Tuning a nanobody against a bacterial methyltransferase

The starting design is a 122-residue nanobody that rests all three of its binding loops, the CDRs, on a putative uroporphyrin-III c-methyltransferase from Lactobacillales. Every structure and outcome here is a computer prediction, with nothing measured at the bench.

Target: MTKIKLVRIYEHEQPAGYRILVDRLWPRGKSKKDANLDEWVKEIGPSTELRKWFNHDDTKYPEFRQKYIAELEHNPVTVSFVTRVKDELAKQDVLFLYGAKNKEHNQAVVLKEYVEQRL

Starting design: QVQLQESGGGLVQAGGSLRLSCAASGNTFDIISSGWYRQAPGKERELVAGIRINGEINYADSVKGRFTISRDNAKNTVYLQMNSLKPEDTAVYYCAVRKLGERPGFRTERYWGQGTQVTVSS

Computed backbone of the complex, before any changes:
């Protein structure tokens, strides 16, 4: 059974799968060669305003989650993104690549939960 | 806006060799993979060989050991060396690339060359 996996793009070991970068900004220090992406869907990431407000502050994560879900619900690319992920899961694992150091409190965690509820 | 120019196809006897070239021009900045596909009459187009931006290569089982894909990044050119050709390799061969696009939403776009005929006589 295929699944969505969260993968920090800076991890030395990268699992196999369809590689989608879900950060709005390109990860510092990564070349396109090393990133080896299949897709970059930067518009699915949190808005610049929300990202700056959150500023990796873990105490804000519960509110960040609510705000980001609201952004996803009104984001014109959300439906096509979910559809693309669903189509690709019929073939292989899908990797949501992200740069944040906190593996538990980042936007990719929220995005994975959001997409999985709509598969 | 990438243009692909293929060359090297033709007629060859079984057991012979051909080398296909695919030169990419125009906006080549965001190419993330390149490859060769083929389509024989009455059959669907199939992947023959692919090479990713990081150098990872994959081949169709039917050509493993006989065909070699390679890339010259300085020339934006991808090659397919085809050895030990068989009549079953007869097809139109297409170069293809995938790019990270700049449009909103899904950003990967696929581009095709015009195709070049390879005919292998027995």
């Amino acid at each position: 059974m295929t699944k969505i996996k969260l993968v920090r793009i800076y991890e030395h070991e990268q699992p196999a799968g369809y590689r989608i970068l879900v950060d709005r900004l390109w990860p510092r220090g990564k070349s396109k060669k090393d990133a080896n992406l299949d897709e970059w869907v930067k518009e699915i990431g949190p808005s610049t305003e929300l990202r700056k407000w959150f500023n990796h502050d873990d105490t804000k994560y519960p509110e960040f989650r609510q705000k980001y879900i609201a952004e996803l619900e009104h984001n014109p690319v959300t439906v096509s993104f979910v559809t693309r992920v669903k189509d690709e899961l019929a073939k292989q694992d899908v990797l949501f690549l992200y740069g944040a150091k906190n593996k538990e409190h980042n936007q990719a965690v929220v995005l994975k939960e959001y997409v999985e509820q709509r598969l | 806006q990438v243009q692909l120019q293929e060359s090297g196809g033709g007629l060859v006897q079984a057991g012979g060799s051909l080398r296909l070239s695919c030169a990419a021009s125009g906006n080549t900045f965001d190419i993330i993979s390149s490859g060769w596909y083929r389509q024989a009459p009455g059959k669907e187009r199939e992947l023959v060989a692919g090479i990713r931006i990081n150098g990872e290569i994959n081949y169709a089982d039917s050509v493993k050991g006989r065909f070699t894909i390679s890339r010259d990044n300085a020339k934006n050119t991808v090659y397919l060396q085809m050895n030990s050709l068989k009549p079953e390799d007869t097809a139109v061969y297409y170069c293809a690339v995938r790019k990270l696009g700049e449009r909103p939403g899904f950003r990967t776009e696929r581009y095709w060359g015009q195709g070049t005929q390879v005919t292998v006589s027995s």

Residues are numbered sequentially along each chain, not by an antibody scheme. The site centres on a target loop running from N36 to V41. CDR1 and CDR2 meet its first half and the neighbouring lysines K32 and K33, while CDR3 lies along the stretch from D38 to E43. Each variant is made from the best design so far, the incumbent, and compared with it.

What does I53W do in CDR2, where isoleucine rests against target K32 and K33?

Result: Predicted binding is far weaker, and the variant has no reliable docked position. Tryptophan may be too bulky to lie against these lysines.

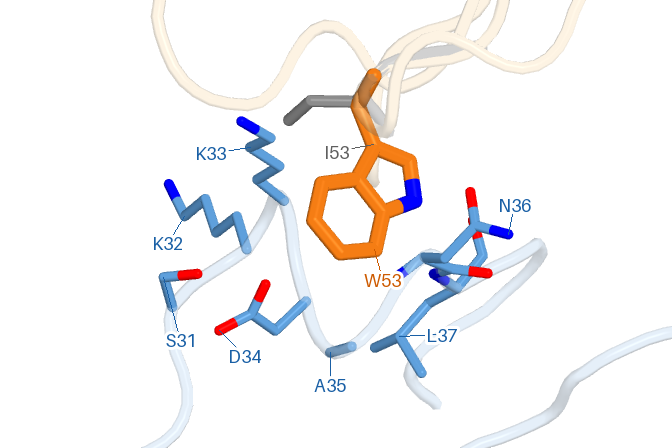
I53W is overlaid on the incumbent's pose near target K32 and K33, with the old side chain gray, the new one orange and target residues blue. Each close-up shows one of several predicted models, with close polar atoms joined by dashes; the discussion ignores those that don't recur across predictions.

How about N54K next door, replacing an asparagine that sits against target K33 and N36?

Result: This variant scores far below the incumbent and cannot be placed with confidence. A positive charge beside target K33 is plausibly repelled.

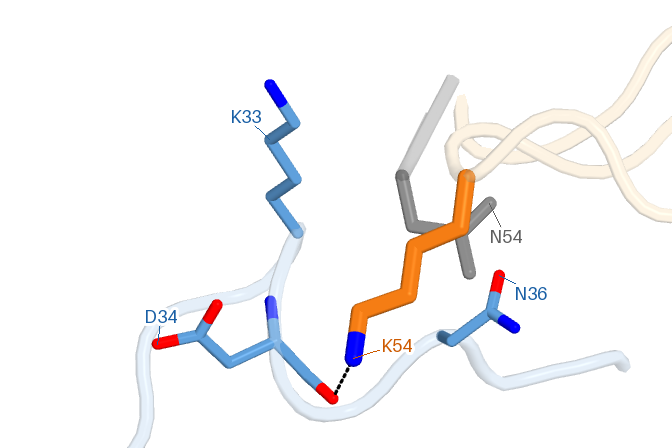
N54K is shown with target K33, D34 and N36.

What happens with R52Y? This CDR2 arginine forms a salt bridge with target D38 and hydrogen bonds to the side chain and backbone of target N36.

Result: The swap is predicted to destabilize the complex severely, leaving the pose uncertain. Tyrosine has no positive charge and probably cannot reproduce arginine's spread of hydrogen bonds.

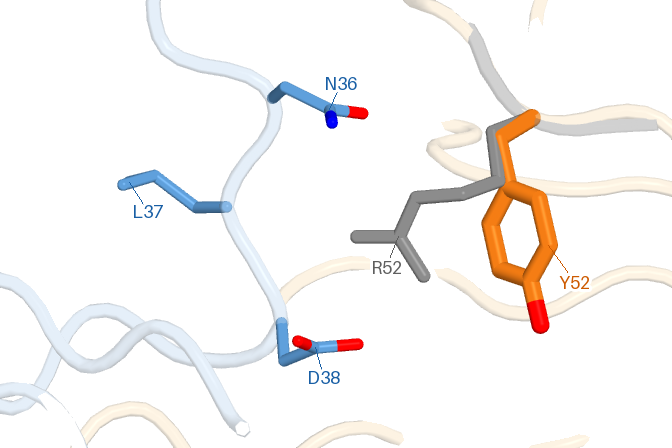
R52Y is overlaid on the incumbent's pose beside target N36, L37 and D38.

What about T108S in CDR3? The threonine hydrogen bonds to the backbone of target D38, leans on target E39 and bonds to it through its own backbone.

Result: Predicted binding is stronger, and T108S joins the incumbent. Serine keeps the hydrogen bonds without the packing, and binder R98 gains a bond to the backbone of target D38. Losing a methyl group may let CDR3 settle more comfortably.

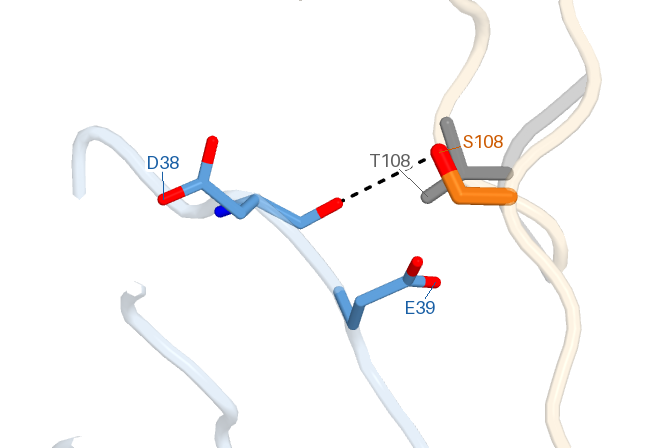
T108S appears with target D38 and E39.

How does I53D/N54W/S108A fare? It changes the CDR2 pair lying against target K32, K33 and N36, plus the serine bonded to target D38 and E39.

Result: It comes out far behind in the prediction, with no dependable pose. Lost packing, added bulk and a missing hydroxyl could each contribute, but their effects cannot be separated.

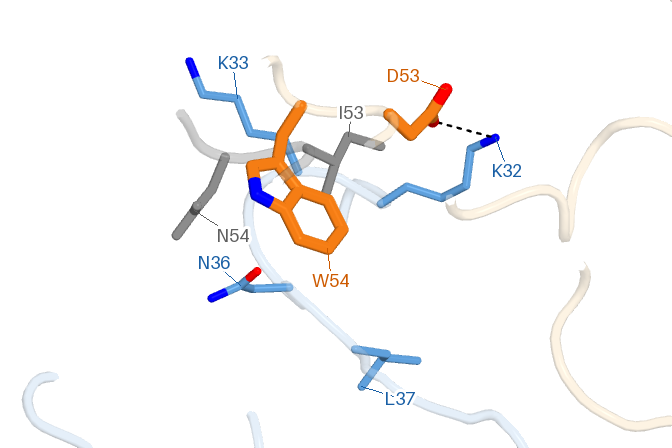
I53D and N54W are shown near target K32, K33 and N36.

What comes of R107G, which removes a CDR3 side chain that only grazes target E39?

Result: The variant scores above the incumbent and replaces it. G107 makes a backbone-to-backbone hydrogen bond with target W40, although binder L100 loses its packing on W40 and binder S108 its backbone bond to target E39. Glycine's flexibility probably lets the main chains approach each other.

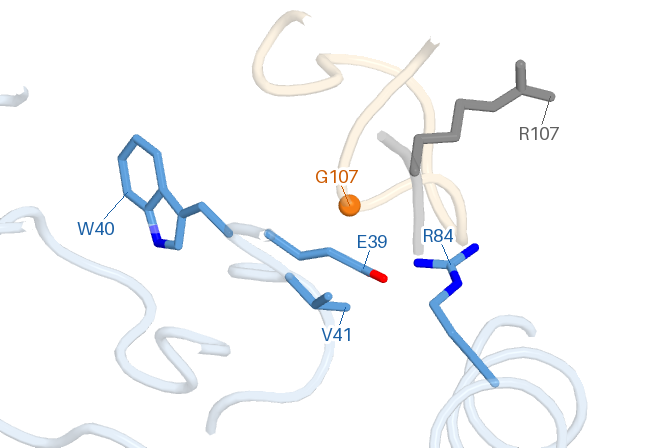
R107G appears with target E39, W40, V41 and R84.

What does D30N do to CDR1, where aspartate forms a salt bridge with target K32?

Result: This is expected to be a much weaker binder, and no convincing pose emerges. Asparagine is nearly the same shape but neutral, which points to the charge as the important feature.

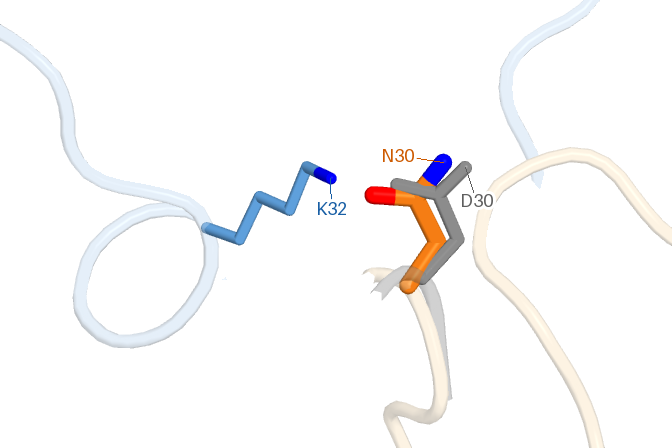
D30N is overlaid on the incumbent's pose beside target K32.

And R98K in CDR3? The arginine hydrogen bonds to target Y18 and pairs with the charge of target D38.

Result: Predicted binding is far weaker, with the docking left unresolved. Lysine keeps the charge, so arginine's reach and flat, branched tip seem to matter too.

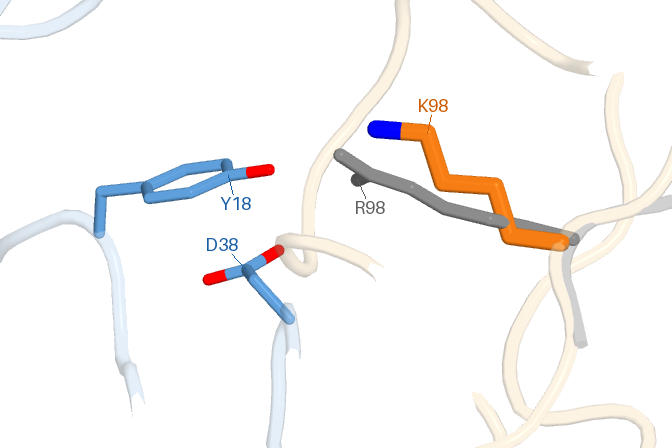
R98K is overlaid on the incumbent's pose near target Y18 and D38.

What follows from G107L, at the glycine whose backbone bonds to that of target W40?

Result: The swap is predicted to destabilize the complex. Leucine loses that bond and merely brushes target E39 and V41. Binder S108 gains hydrogen bonds to target E39, but binder L100 leaves target L37 and binder G105 loses its backbone bond to target R84. As with the original arginine, a large side chain appears to hinder the close backbone approach.

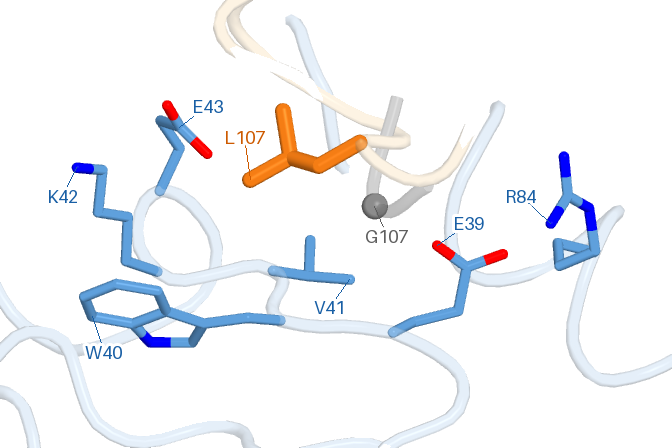
G107L is shown with target E39 through E43 and R84.

How about F106S? This CDR3 phenylalanine began against target E39, V41, S80, F81 and R84, but in the incumbent it only skims R84.

Result: The variant scores below the incumbent. S106 makes a backbone hydrogen bond to target E43, while the bonds from binder G105 to target R84 and from binder S108 to target D38 disappear. A small polar residue may shift the loop at its neighbours' expense.

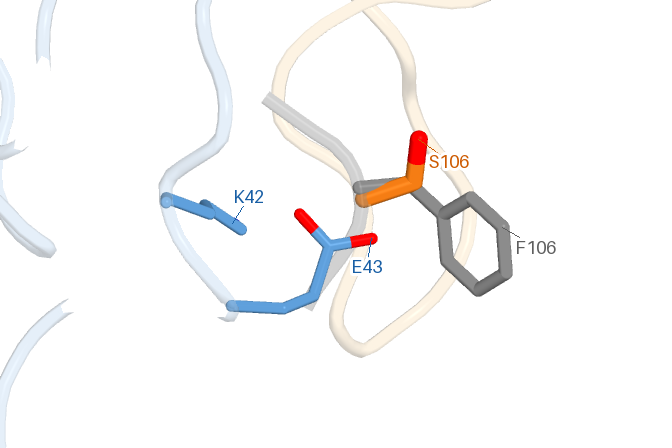
F106S appears near target K42 and E43, with the incumbent overlaid on the new pose.

What does S108T do now, restoring threonine where serine bonds to the backbone of target D38?

Result: It comes out behind in the prediction. Threonine makes only faint contact with target D38 and E39, and binder G105 loses its bond to target R84. This again suggests that the extra methyl group fits awkwardly.

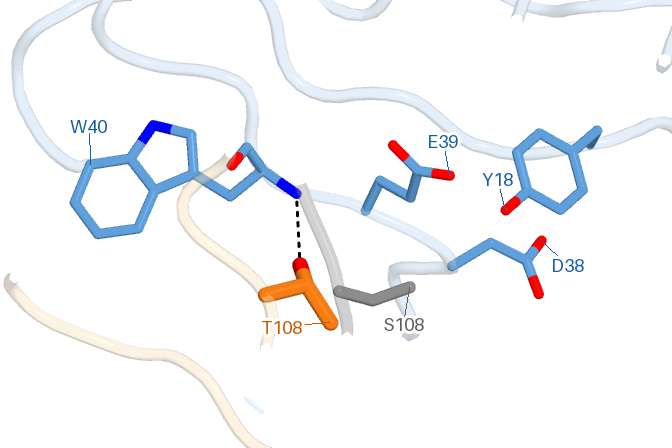
S108T is shown with target Y18, D38, E39 and W40.

What about D30E, which lengthens the acidic side chain paired with target K32?

Result: Predicted binding is essentially unchanged, so the incumbent keeps D30. Glutamate retains the salt bridge, and both it and binder L100 now lie against target K32. Alongside D30N, this suggests that charge matters more than length here.

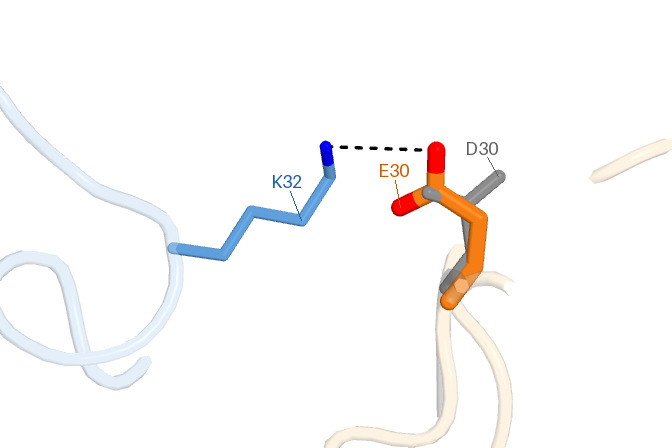
D30E appears beside target K32.

How does T28I/F29D/F106I fare? In CDR1, T28 has no consistent target contact and F29 grazes target K32, while F106 in CDR3 skims target R84.

Result: The combination is predicted to stabilize the complex, and all three swaps enter the incumbent. I28 still has no lasting contact, D29 brushes target K32, and I106 lightly touches target W40. These contacts do not explain the gain, and no single swap can be credited.

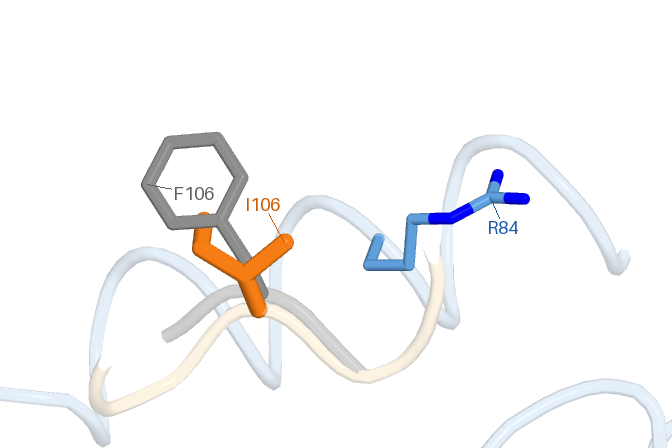
F106I is shown with target R84.

What does I106V do, shortening a side chain in glancing contact with target W40?

Result: The two designs are about level in the prediction, and I106 stays. Valine touches target W40 just as lightly, so isoleucine's extra carbon seems to add little.

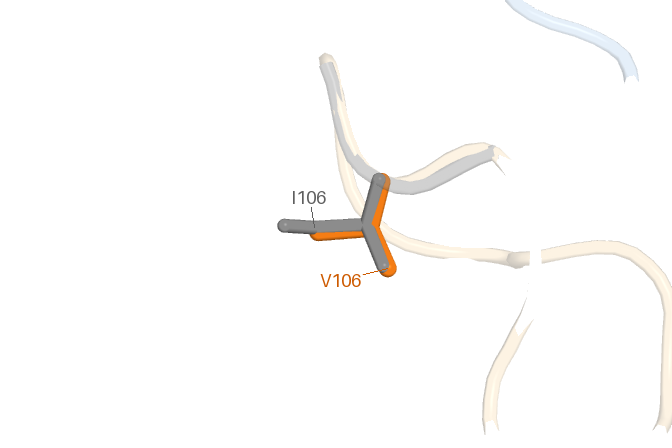
I106V is shown with no target residue close enough to draw.

What happens with P104G, at the CDR3 proline that rests on target E43?

Result: The variant is expected to be a far weaker binder. Glycine hardly reaches target E43 and V77. Binder I106 gains packing on target S80, but the backbone bonds from binder G105 to target E43 and from binder G107 to target W40 are lost. Proline's rigid ring probably holds the loop in the shape those bonds need.

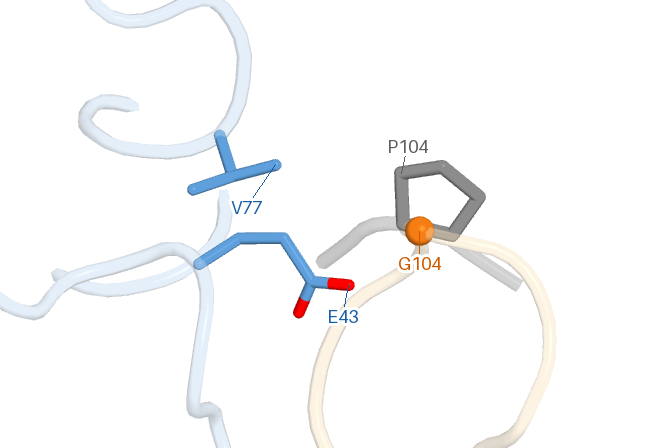
P104G appears with target E43 and V77.

What comes of N58K/G101N/R103G? Neither N58 in CDR2 nor G101 in CDR3 contacts the target consistently, and binder R103 just brushes target E43.

Result: It scores far below the incumbent. N101 hydrogen bonds to the backbones of target D38 and W40, G103 grazes target Y18, and K58 finds no regular partner. Meanwhile, binder P104 and G105 lose their hold on target E43. CDR3 may have rearranged at a cost that outweighs its new bonds, though no one swap can be blamed.

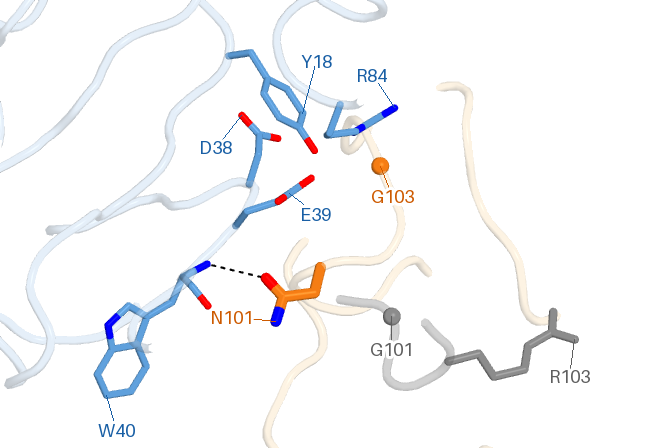
G101N and R103G appear near target Y18, D38 and W40, with the incumbent overlaid on the new pose.

The best design overall carries T28I/F29D/F106I/R107G/T108S. Its predicted binding is far stronger than the starting design's, and its interface is modelled with confidence.

Final design: QVQLQESGGGLVQAGGSLRLSCAASGNIDDIISSGWYRQAPGKERELVAGIRINGEINYADSVKGRFTISRDNAKNTVYLQMNSLKPEDTAVYYCAVRKLGERPGIGSERYWGQGTQVTVSS

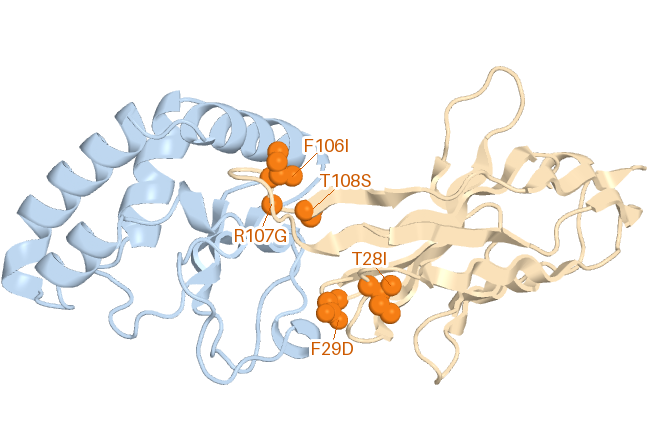
The final complex shows the target in pale blue and the binder in pale orange, with side chains that differ from the start as orange spheres.

For this target, the predictions favor matched charges: an acidic side chain at binder position 30 facing target K32, and arginines at 52 and 98 around target D38, where binder I32 also packs. Against target K32, K33 and N36, they favor keeping the binder's moderately sized I53 and N54.

In CDR3, they favor residues that seem to help the loop lie close to the target: proline at 104 against target E43, glycine at 107 for the backbone bond to target W40, and serine at 108 beside target D38. Binder L100 adds packing and G105 a backbone bond, while isoleucine and valine serve about equally at 106. The things to avoid in the binder are a neutral residue at 30, replacing either key arginine, great bulk at 53, positive charge at 54, glycine at 104, serine at 106 and a large side chain at 107.